The target is a winged helix-turn-helix transcriptional regulator from Streptomyces.

Target sequence: MNRVPSSLREAQAELFQALGHPVRVRVLEVLQDGPIPVQELLAALELEIESSELARQLAMLLGCGVVTVNRRGTAAVYEGAGEDVAELLAVARRISSVRLSGLSEPLEPVRGPGRGAEPEPAP

Starting binder: MTRREAYRAPLLDFLGDMAVYKANGGPPPPPPSPEKMRIMLEGAAERGDEYLMENLREFLRRR

Here is the predicted structure of the unmutated complex.
């Protein structure tokens, strides 16, 4: 049942599969702020997601090792497994933001009229 | 605060307990109260929640 990757490339593929869902990305972003009990995690996601669907998504993240879970008292507490995933997400966010800026026009207005004559920087 | 919000807590608590058990081993979680169990079974049947039903069946078989 639990697949153990047999190569580095397979382990990398599993990592990218784990990151390849918007709910799972959002979970990992919330977990960057530290360990959180599952009830608070659901609230912090601010997504319209059912409890069992969140649990299924968390199970996928647990299975590839990007999150961990432990009991604290009566609560299951989830935590991100390391700083390297946070770094990877930051790079992925940067790449994705560039692509979305090209598809969605920024609401940023054209630079306001310059003071005085129109400056024309050379090409 | 509302009773409807209280319904959602048993689902997450149960599934979280199962996640801890599956991830870390150790003894399985204690059974939910009969009230919580009824709520989860009824909700799963109403919504067609296969993930919850699978976890409930697994829990019950192990007991």
């Amino acid at each position: 049942m639990n697949r153990v990757p047999s190569s580095l490339r397979e382990a990398q593929a599993e990592l990218f599969q784990a990151l390849g869902h918007p709910v799972r990305v959002r979970v990992l972003e919330v977990l960057q702020d530290g360990p959180i009990p599952v009830q608070e995690l659901l609230a912090a996601l601010e997504l319209e997601i059912e409890s069992s669907e969140l649990a299924r998504q968390l199970a996928m993240l647990l299975g590839c090792g990007v999150v961990t879970v432990n009991r604290r008292g009566t609560a299951a507490v989830y935590e991100g497994a390391g700083e390297d995933v946070a770094e990877l997400l930051a790079v992925a966010r940067r790449i994705s933001s560039v692509r979305l800026s090209g598809l969605s026009e920024p609401l940023e207005p054209v630079r306001g009229p310059g003071r005085g004559a129109e400056p024309e920087p050379a090409p | 605060m509302t009773r409807r919000e209280a319904y959602r807590a048993p689902l997450l608590d149960f599934l979280g307990d199962m996640a801890v058990y599956k991830a870390n081993g150790g003894p399985p979680p204690p059974p939910p109260s009969p009230e919580k169990m009824r709520i989860m079974l009824e909700g799963a049947a109403e919504r067609g929640d296969e993930y919850l039903m699978e976890n409930l069946r697994e829990f019950l078989r192990r007991r």

All structures here are predicted, and the binding outcomes are computed from them rather than measured.

How does the binder substitution Asp49Ile look for binding?

Prediction: Poor; binding deteriorates sharply. Asp49 sits in a binder loop and hydrogen-bonds to target Ser52. An isoleucine side chain cannot make that bond, and the mutant cannot be placed reliably on the target.

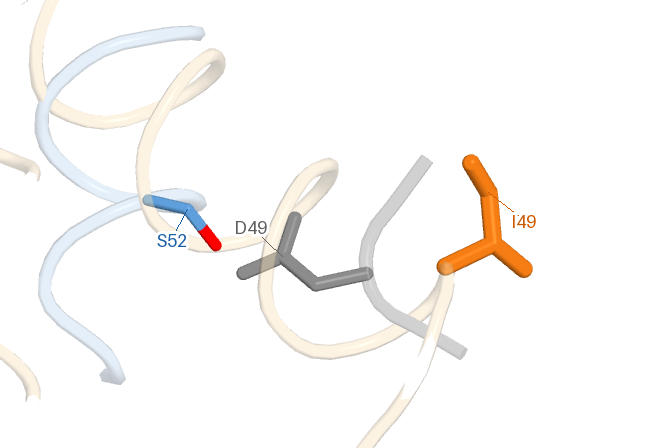
Asp49Ile overlaid on the starting pose near target Ser52, with the old side chain gray, the new one orange and target residues blue. Each close-up shows one of several predicted models, with close polar atoms joined by dashes; the discussion ignores those that don't recur across predictions.

Is Asp17Tyr worth making?

Prediction: Probably not; binding is expected to fall steeply. Asp17, in the binder's first helix, forms a salt bridge with target Arg71. Tyrosine removes the charge and adds bulk, either of which could explain why no convincing complex emerges.

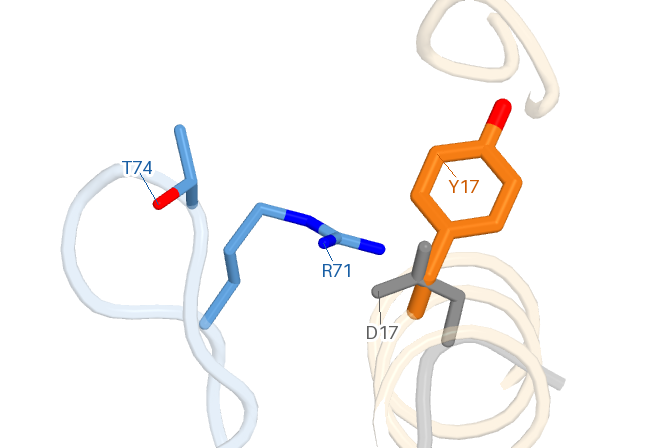
Asp17Tyr overlaid on the starting pose, with target Arg71 and Thr74.

Before Leu12Tyr goes on the order sheet, does it hurt binding?

Prediction: Yes, badly. From the first helix, Leu12 nestles among target Val38, Gln39, Leu42 and Ser51. The larger, more polar tyrosine probably fits this site poorly, and the mutant's placement is uncertain.

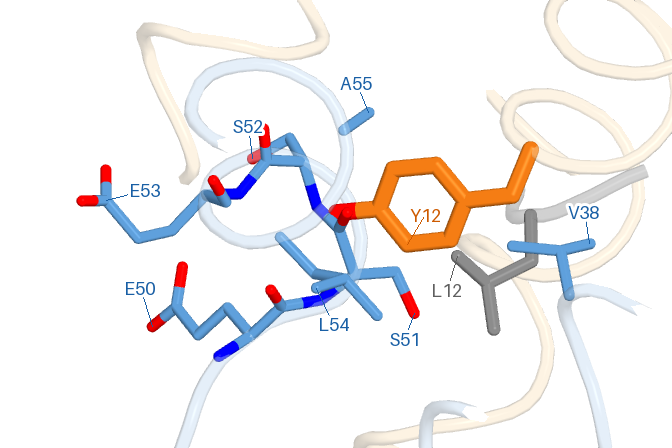
Leu12Tyr overlaid on the starting pose, with target residues including Val38, Ser51 and Leu54.

Weaker or stronger: the binder with Tyr51Thr?

Prediction: Weaker. Tyr51, in the binder's third helix, lies against target Ala55 and Arg56. Threonine is likely too short to cover that surface, though there is no dependable pose to check.

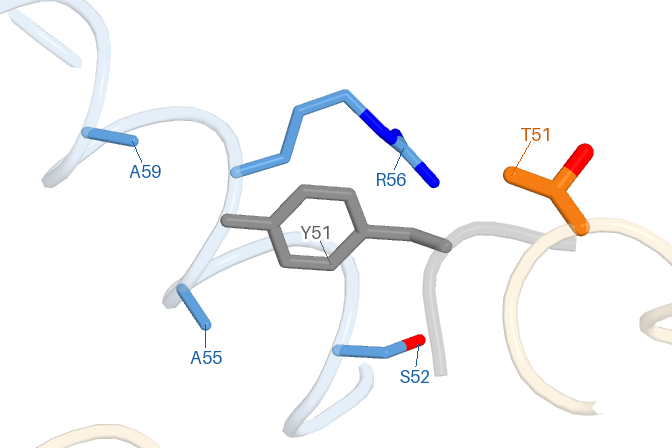
Tyr51Thr overlaid on the starting pose, with target Ser52, Ala55, Arg56 and Ala59.

How does Ala19Val look for binding?

Prediction: Poor, with a large loss. Ala19, in the first helix, just grazes target Leu62, Val69 and Tyr78. With valine the binder finds no clear docking position, suggesting too little room for a branched side chain.

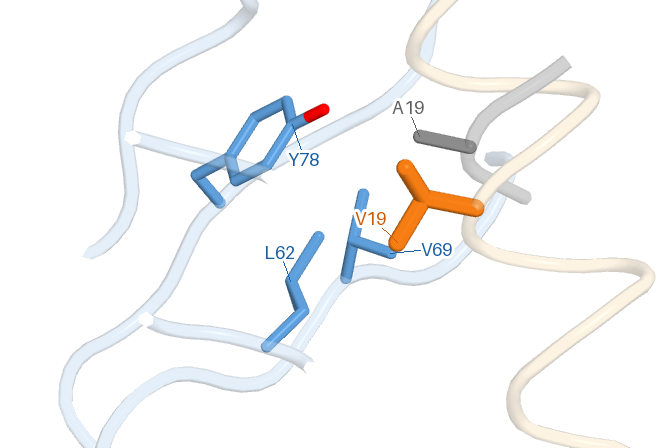
Ala19Val beside target Leu62, Val69 and Tyr78.

Would Ala9Arg be worthwhile?

Prediction: Probably, yes; a gain in binding is expected. This first-helix position keeps its backbone hydrogen bond to target Gln39, while binder Arg8 gains a backbone hydrogen bond to target Ser51. Arg9 forms no salt bridge with the target, so the benefit may be indirect. This mutant replaces the starting binder as the incumbent, on which subsequent substitutions are made.

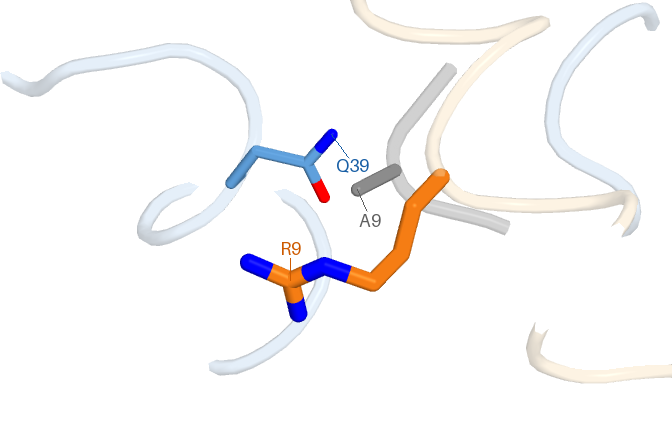
Ala9Arg beside target Gln39.

Before ordering Asp49Ser, should we expect it to hurt binding?

Prediction: Yes, binding suffers greatly. Serine can form hydrogen bonds, yet the complex becomes uncertain. The contact with target Ser52 may need aspartate's reach or charge.

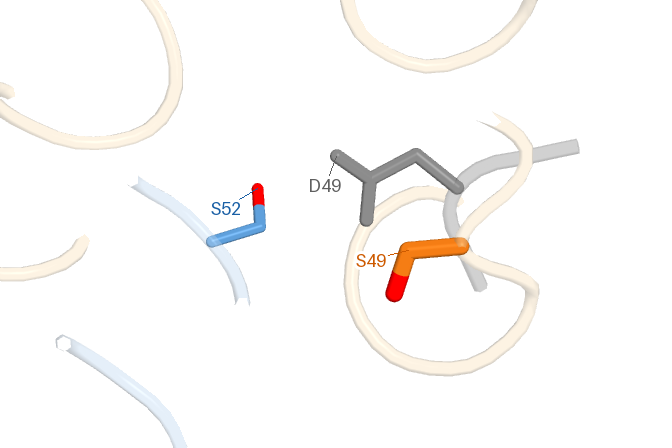
Asp49Ser overlaid on the incumbent's pose near target Ser52.

Is the binder weaker or stronger with Asn24Tyr?

Prediction: Much weaker. Asn24, in the first helix, hydrogen-bonds to target Asn70 and the backbone of target Val69. A bulky ring probably cannot mimic this compact donor and acceptor, and no trustworthy arrangement results.

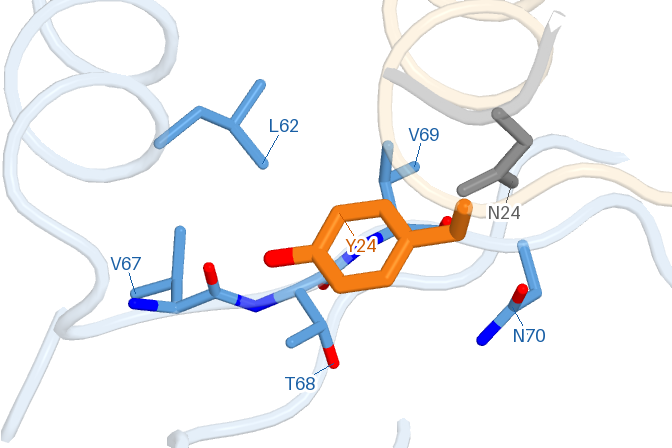
Asn24Tyr overlaid on the incumbent's pose, with target residues including Val69 and Asn70.

What is the outlook for Pro10Val?

Prediction: Promising; binding improves. Neither residue makes lasting contact with the target. Binder Arg8 loses its bond to target Ser51, and binder Leu15 and Val20 lose touch with target Ser52 and Arg71, respectively, so contacts do not explain the gain. Valine restores the backbone NH that proline lacks, which may benefit the first helix. Val10 joins Arg9 in the incumbent.

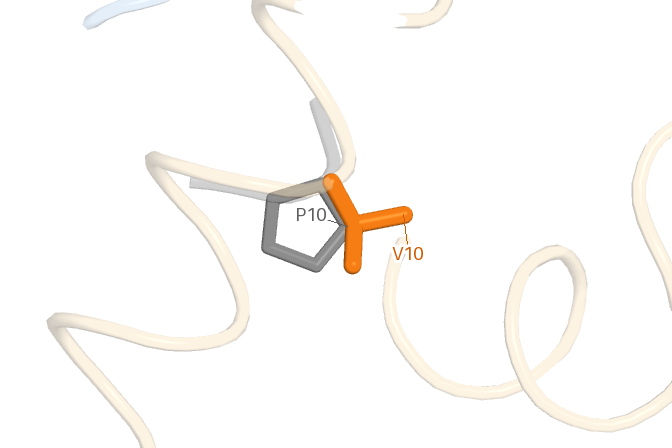
Pro10Val, with no target residue near enough to draw.

Is Arg9Thr worth trying?

Prediction: Not for binding; little change is expected. The backbone hydrogen bond to target Gln39 fades to a glancing contact, while binder Leu12 slips from target Leu42 and binder Val20 from target Ala76. Arginine itself seems dispensable in this background, but the incumbent keeps it.

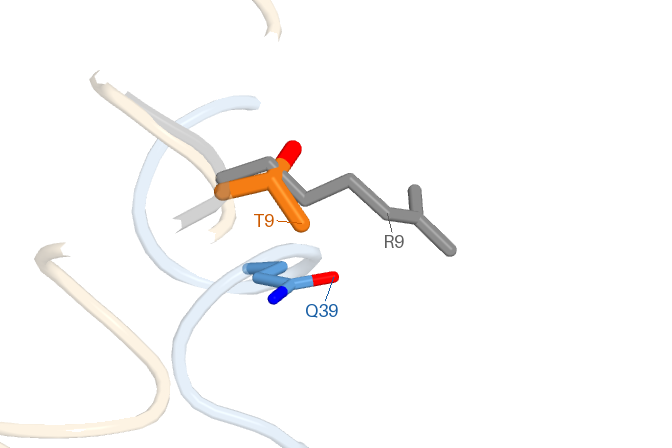
Arg9Thr beside target Gln39.

Before Leu52Ala is ordered, does it harm binding?

Prediction: No, it actually helps a great deal. Both side chains, in the binder's third helix, only skim target Ser52. Elsewhere, binder Arg8 gains a hydrogen bond to the backbone of target Ile49 and recovers its backbone bond to target Ser51. Binder Asp13 settles against target Gln39, while binder Leu11 leaves target Ser52. The smaller residue may let the binder seat better. The incumbent takes on Ala52.

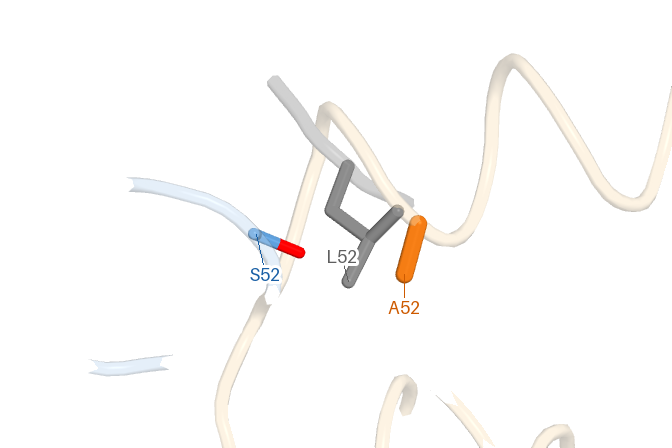
Leu52Ala beside target Ser52.

Weaker or stronger with Asp13Ser?

Prediction: Neither. Serine preserves this first-helix position's hydrogen bond to target Gln39 but gives up the packing against it. A small polar group apparently suffices without the charge. The incumbent retains Asp13.

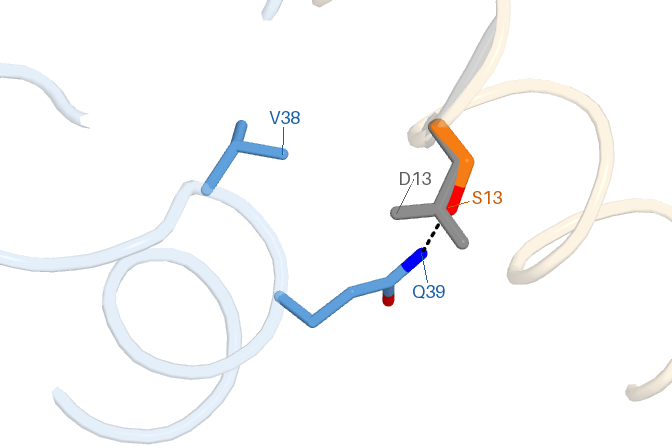
Asp13Ser beside target Val38 and Gln39.

How does binding fare with Asp49Tyr?

Prediction: Poorly; it deteriorates sharply. Replacing the loop aspartate that bonds to target Ser52 again leaves the docking unresolved. Together, isoleucine, serine and tyrosine suggest that a short carboxylate suits this spot better than a hydrophobic group or a hydroxyl.

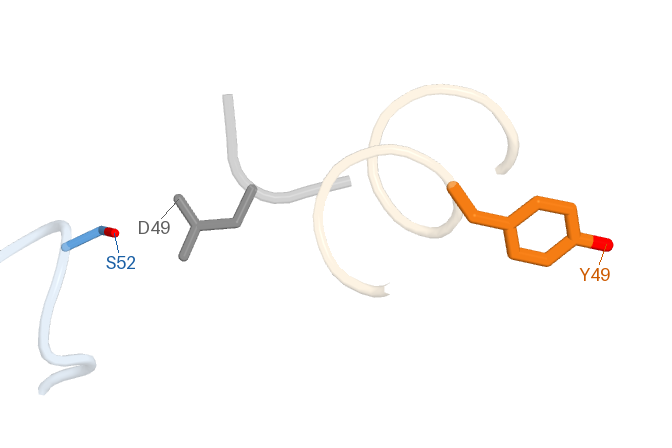
Asp49Tyr overlaid on the incumbent's pose near target Ser52.

Is there a case for Tyr51Gln?

Prediction: Probably not; binding is expected to fall. Tyrosine rests across target Ser52, Ala55 and Arg56, whereas glutamine keeps only Ser52. Binder Leu15 also picks up target Ser52, without offsetting the loss. As with threonine, the ring's broad surface is probably what is missing.

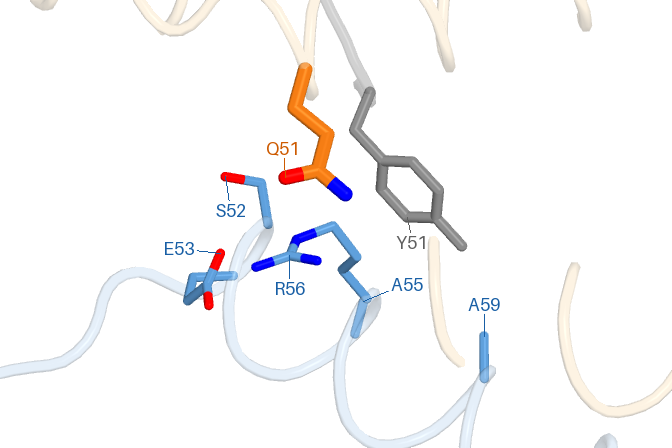
Tyr51Gln with target residues including Ser52, Ala55 and Arg56.

If Leu15Val goes on the order sheet, will binding suffer?

Prediction: Yes, severely. Both residues meet target Ala55, but binder Arg8 loses its hydrogen bonds to target Ile49 and Ser51, and binder Leu12 parts from target Gln39. New packing of binder Arg8 and Leu11 against target Ser51 and Ser52, respectively, does not compensate. The shorter, beta-branched valine may shift how the first helix sits.

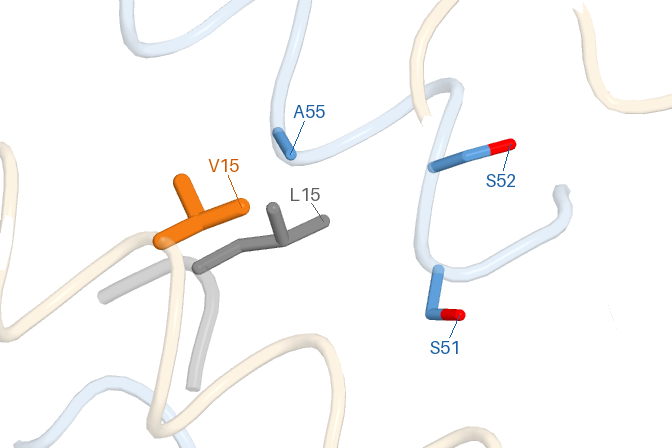
Leu15Val beside target Ser51, Ser52 and Ala55.

Does Val20Gln make binding weaker or stronger?

Prediction: Weaker. Val20, in the first helix, presses against Val69, Asn70, Arg71 and Ala76 on the target's strands. Glutamine loses Ala76, suggesting that this patch prefers a compact hydrophobic group to a flexible polar one.

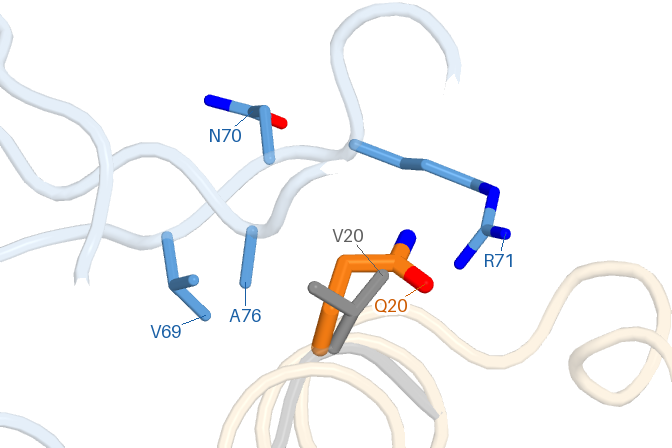
Val20Gln beside target Val69, Asn70, Arg71 and Ala76.

How does Ala52Arg look for binding?

Prediction: Poor, with a large drop. Arginine contacts and hydrogen-bonds to target Ser52 but brings positive charge close to target Arg56. Binder Arg8 trades its bonds to target Ile49 and Ser51 for one to target Gln39, amid other packing shifts. Since leucine also fares far worse than alanine, bulk is a likely cause, perhaps compounded by repulsion.

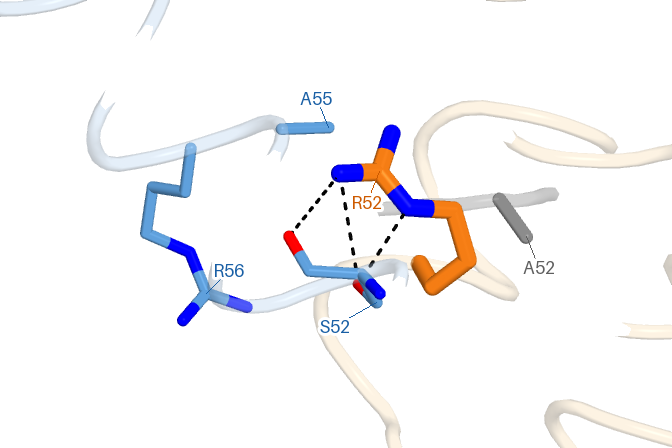
Ala52Arg beside target Ser52, Ala55 and Arg56.

Is Arg47Lys worth including?

Prediction: Not for binding, which should stay about the same. Arg47, in the binder's second helix, has no persistent target contact, and lysine merely brushes target Glu50. This peripheral substitution preserves the charge and is not carried forward.

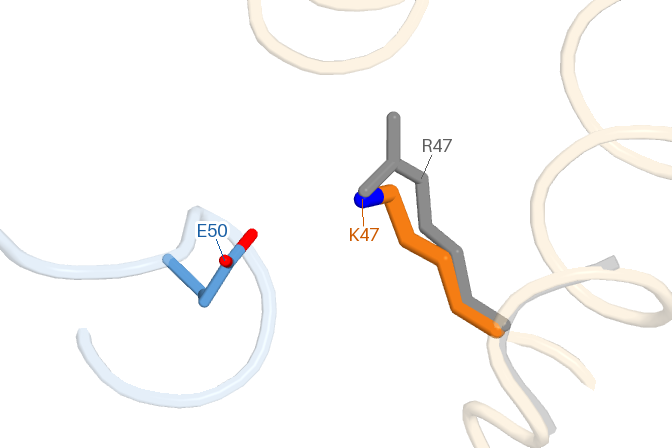
Arg47Lys near target Glu50.

The best design overall is Ala9Arg/Pro10Val/Leu52Ala, with a confidently modelled interface and far better predicted binding than the starting binder.

Final sequence: MTRREAYRRVLLDFLGDMAVYKANGGPPPPPPSPEKMRIMLEGAAERGDEYAMENLREFLRRR

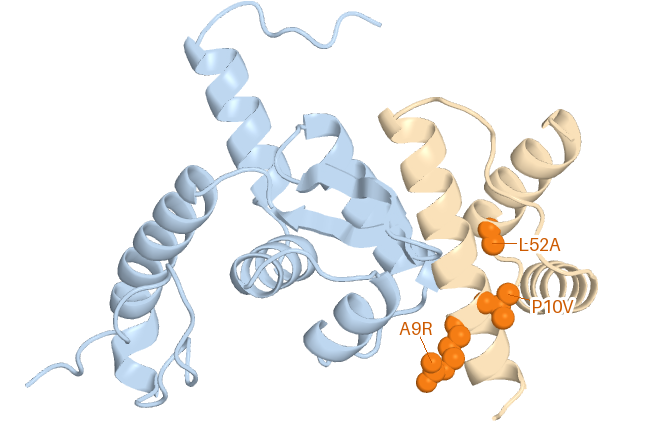
The final complex, with the target pale blue, the binder pale orange and the Ala9Arg/Pro10Val/Leu52Ala side chains as orange spheres.

Against this target, the predictions favor a first helix with closely fitted aliphatic side chains: Leu12 by target Val38 and Leu42, Leu15 on target Ala55, and Val20 on the target's strands. Around them they favor specific polar partners, namely Asp17 for target Arg71, Asn24 for target Val69 and Asn70, and loop Asp49 for target Ser52. Tyr51 supplies a broad aromatic surface across target Ala55 and Arg56.

The predictions also prefer small residues at binder positions 19 and 52, valine over proline at 10, and arginine over alanine at 9, while tolerating Thr9, Ser13 and Lys47. They argue against enlarging binder positions 12, 19 or 52, shortening Leu15, making Val20 polar, removing the Tyr51 ring, or replacing Asp17, Asn24 or Asp49. Positive charge near target Arg56 may also be best avoided.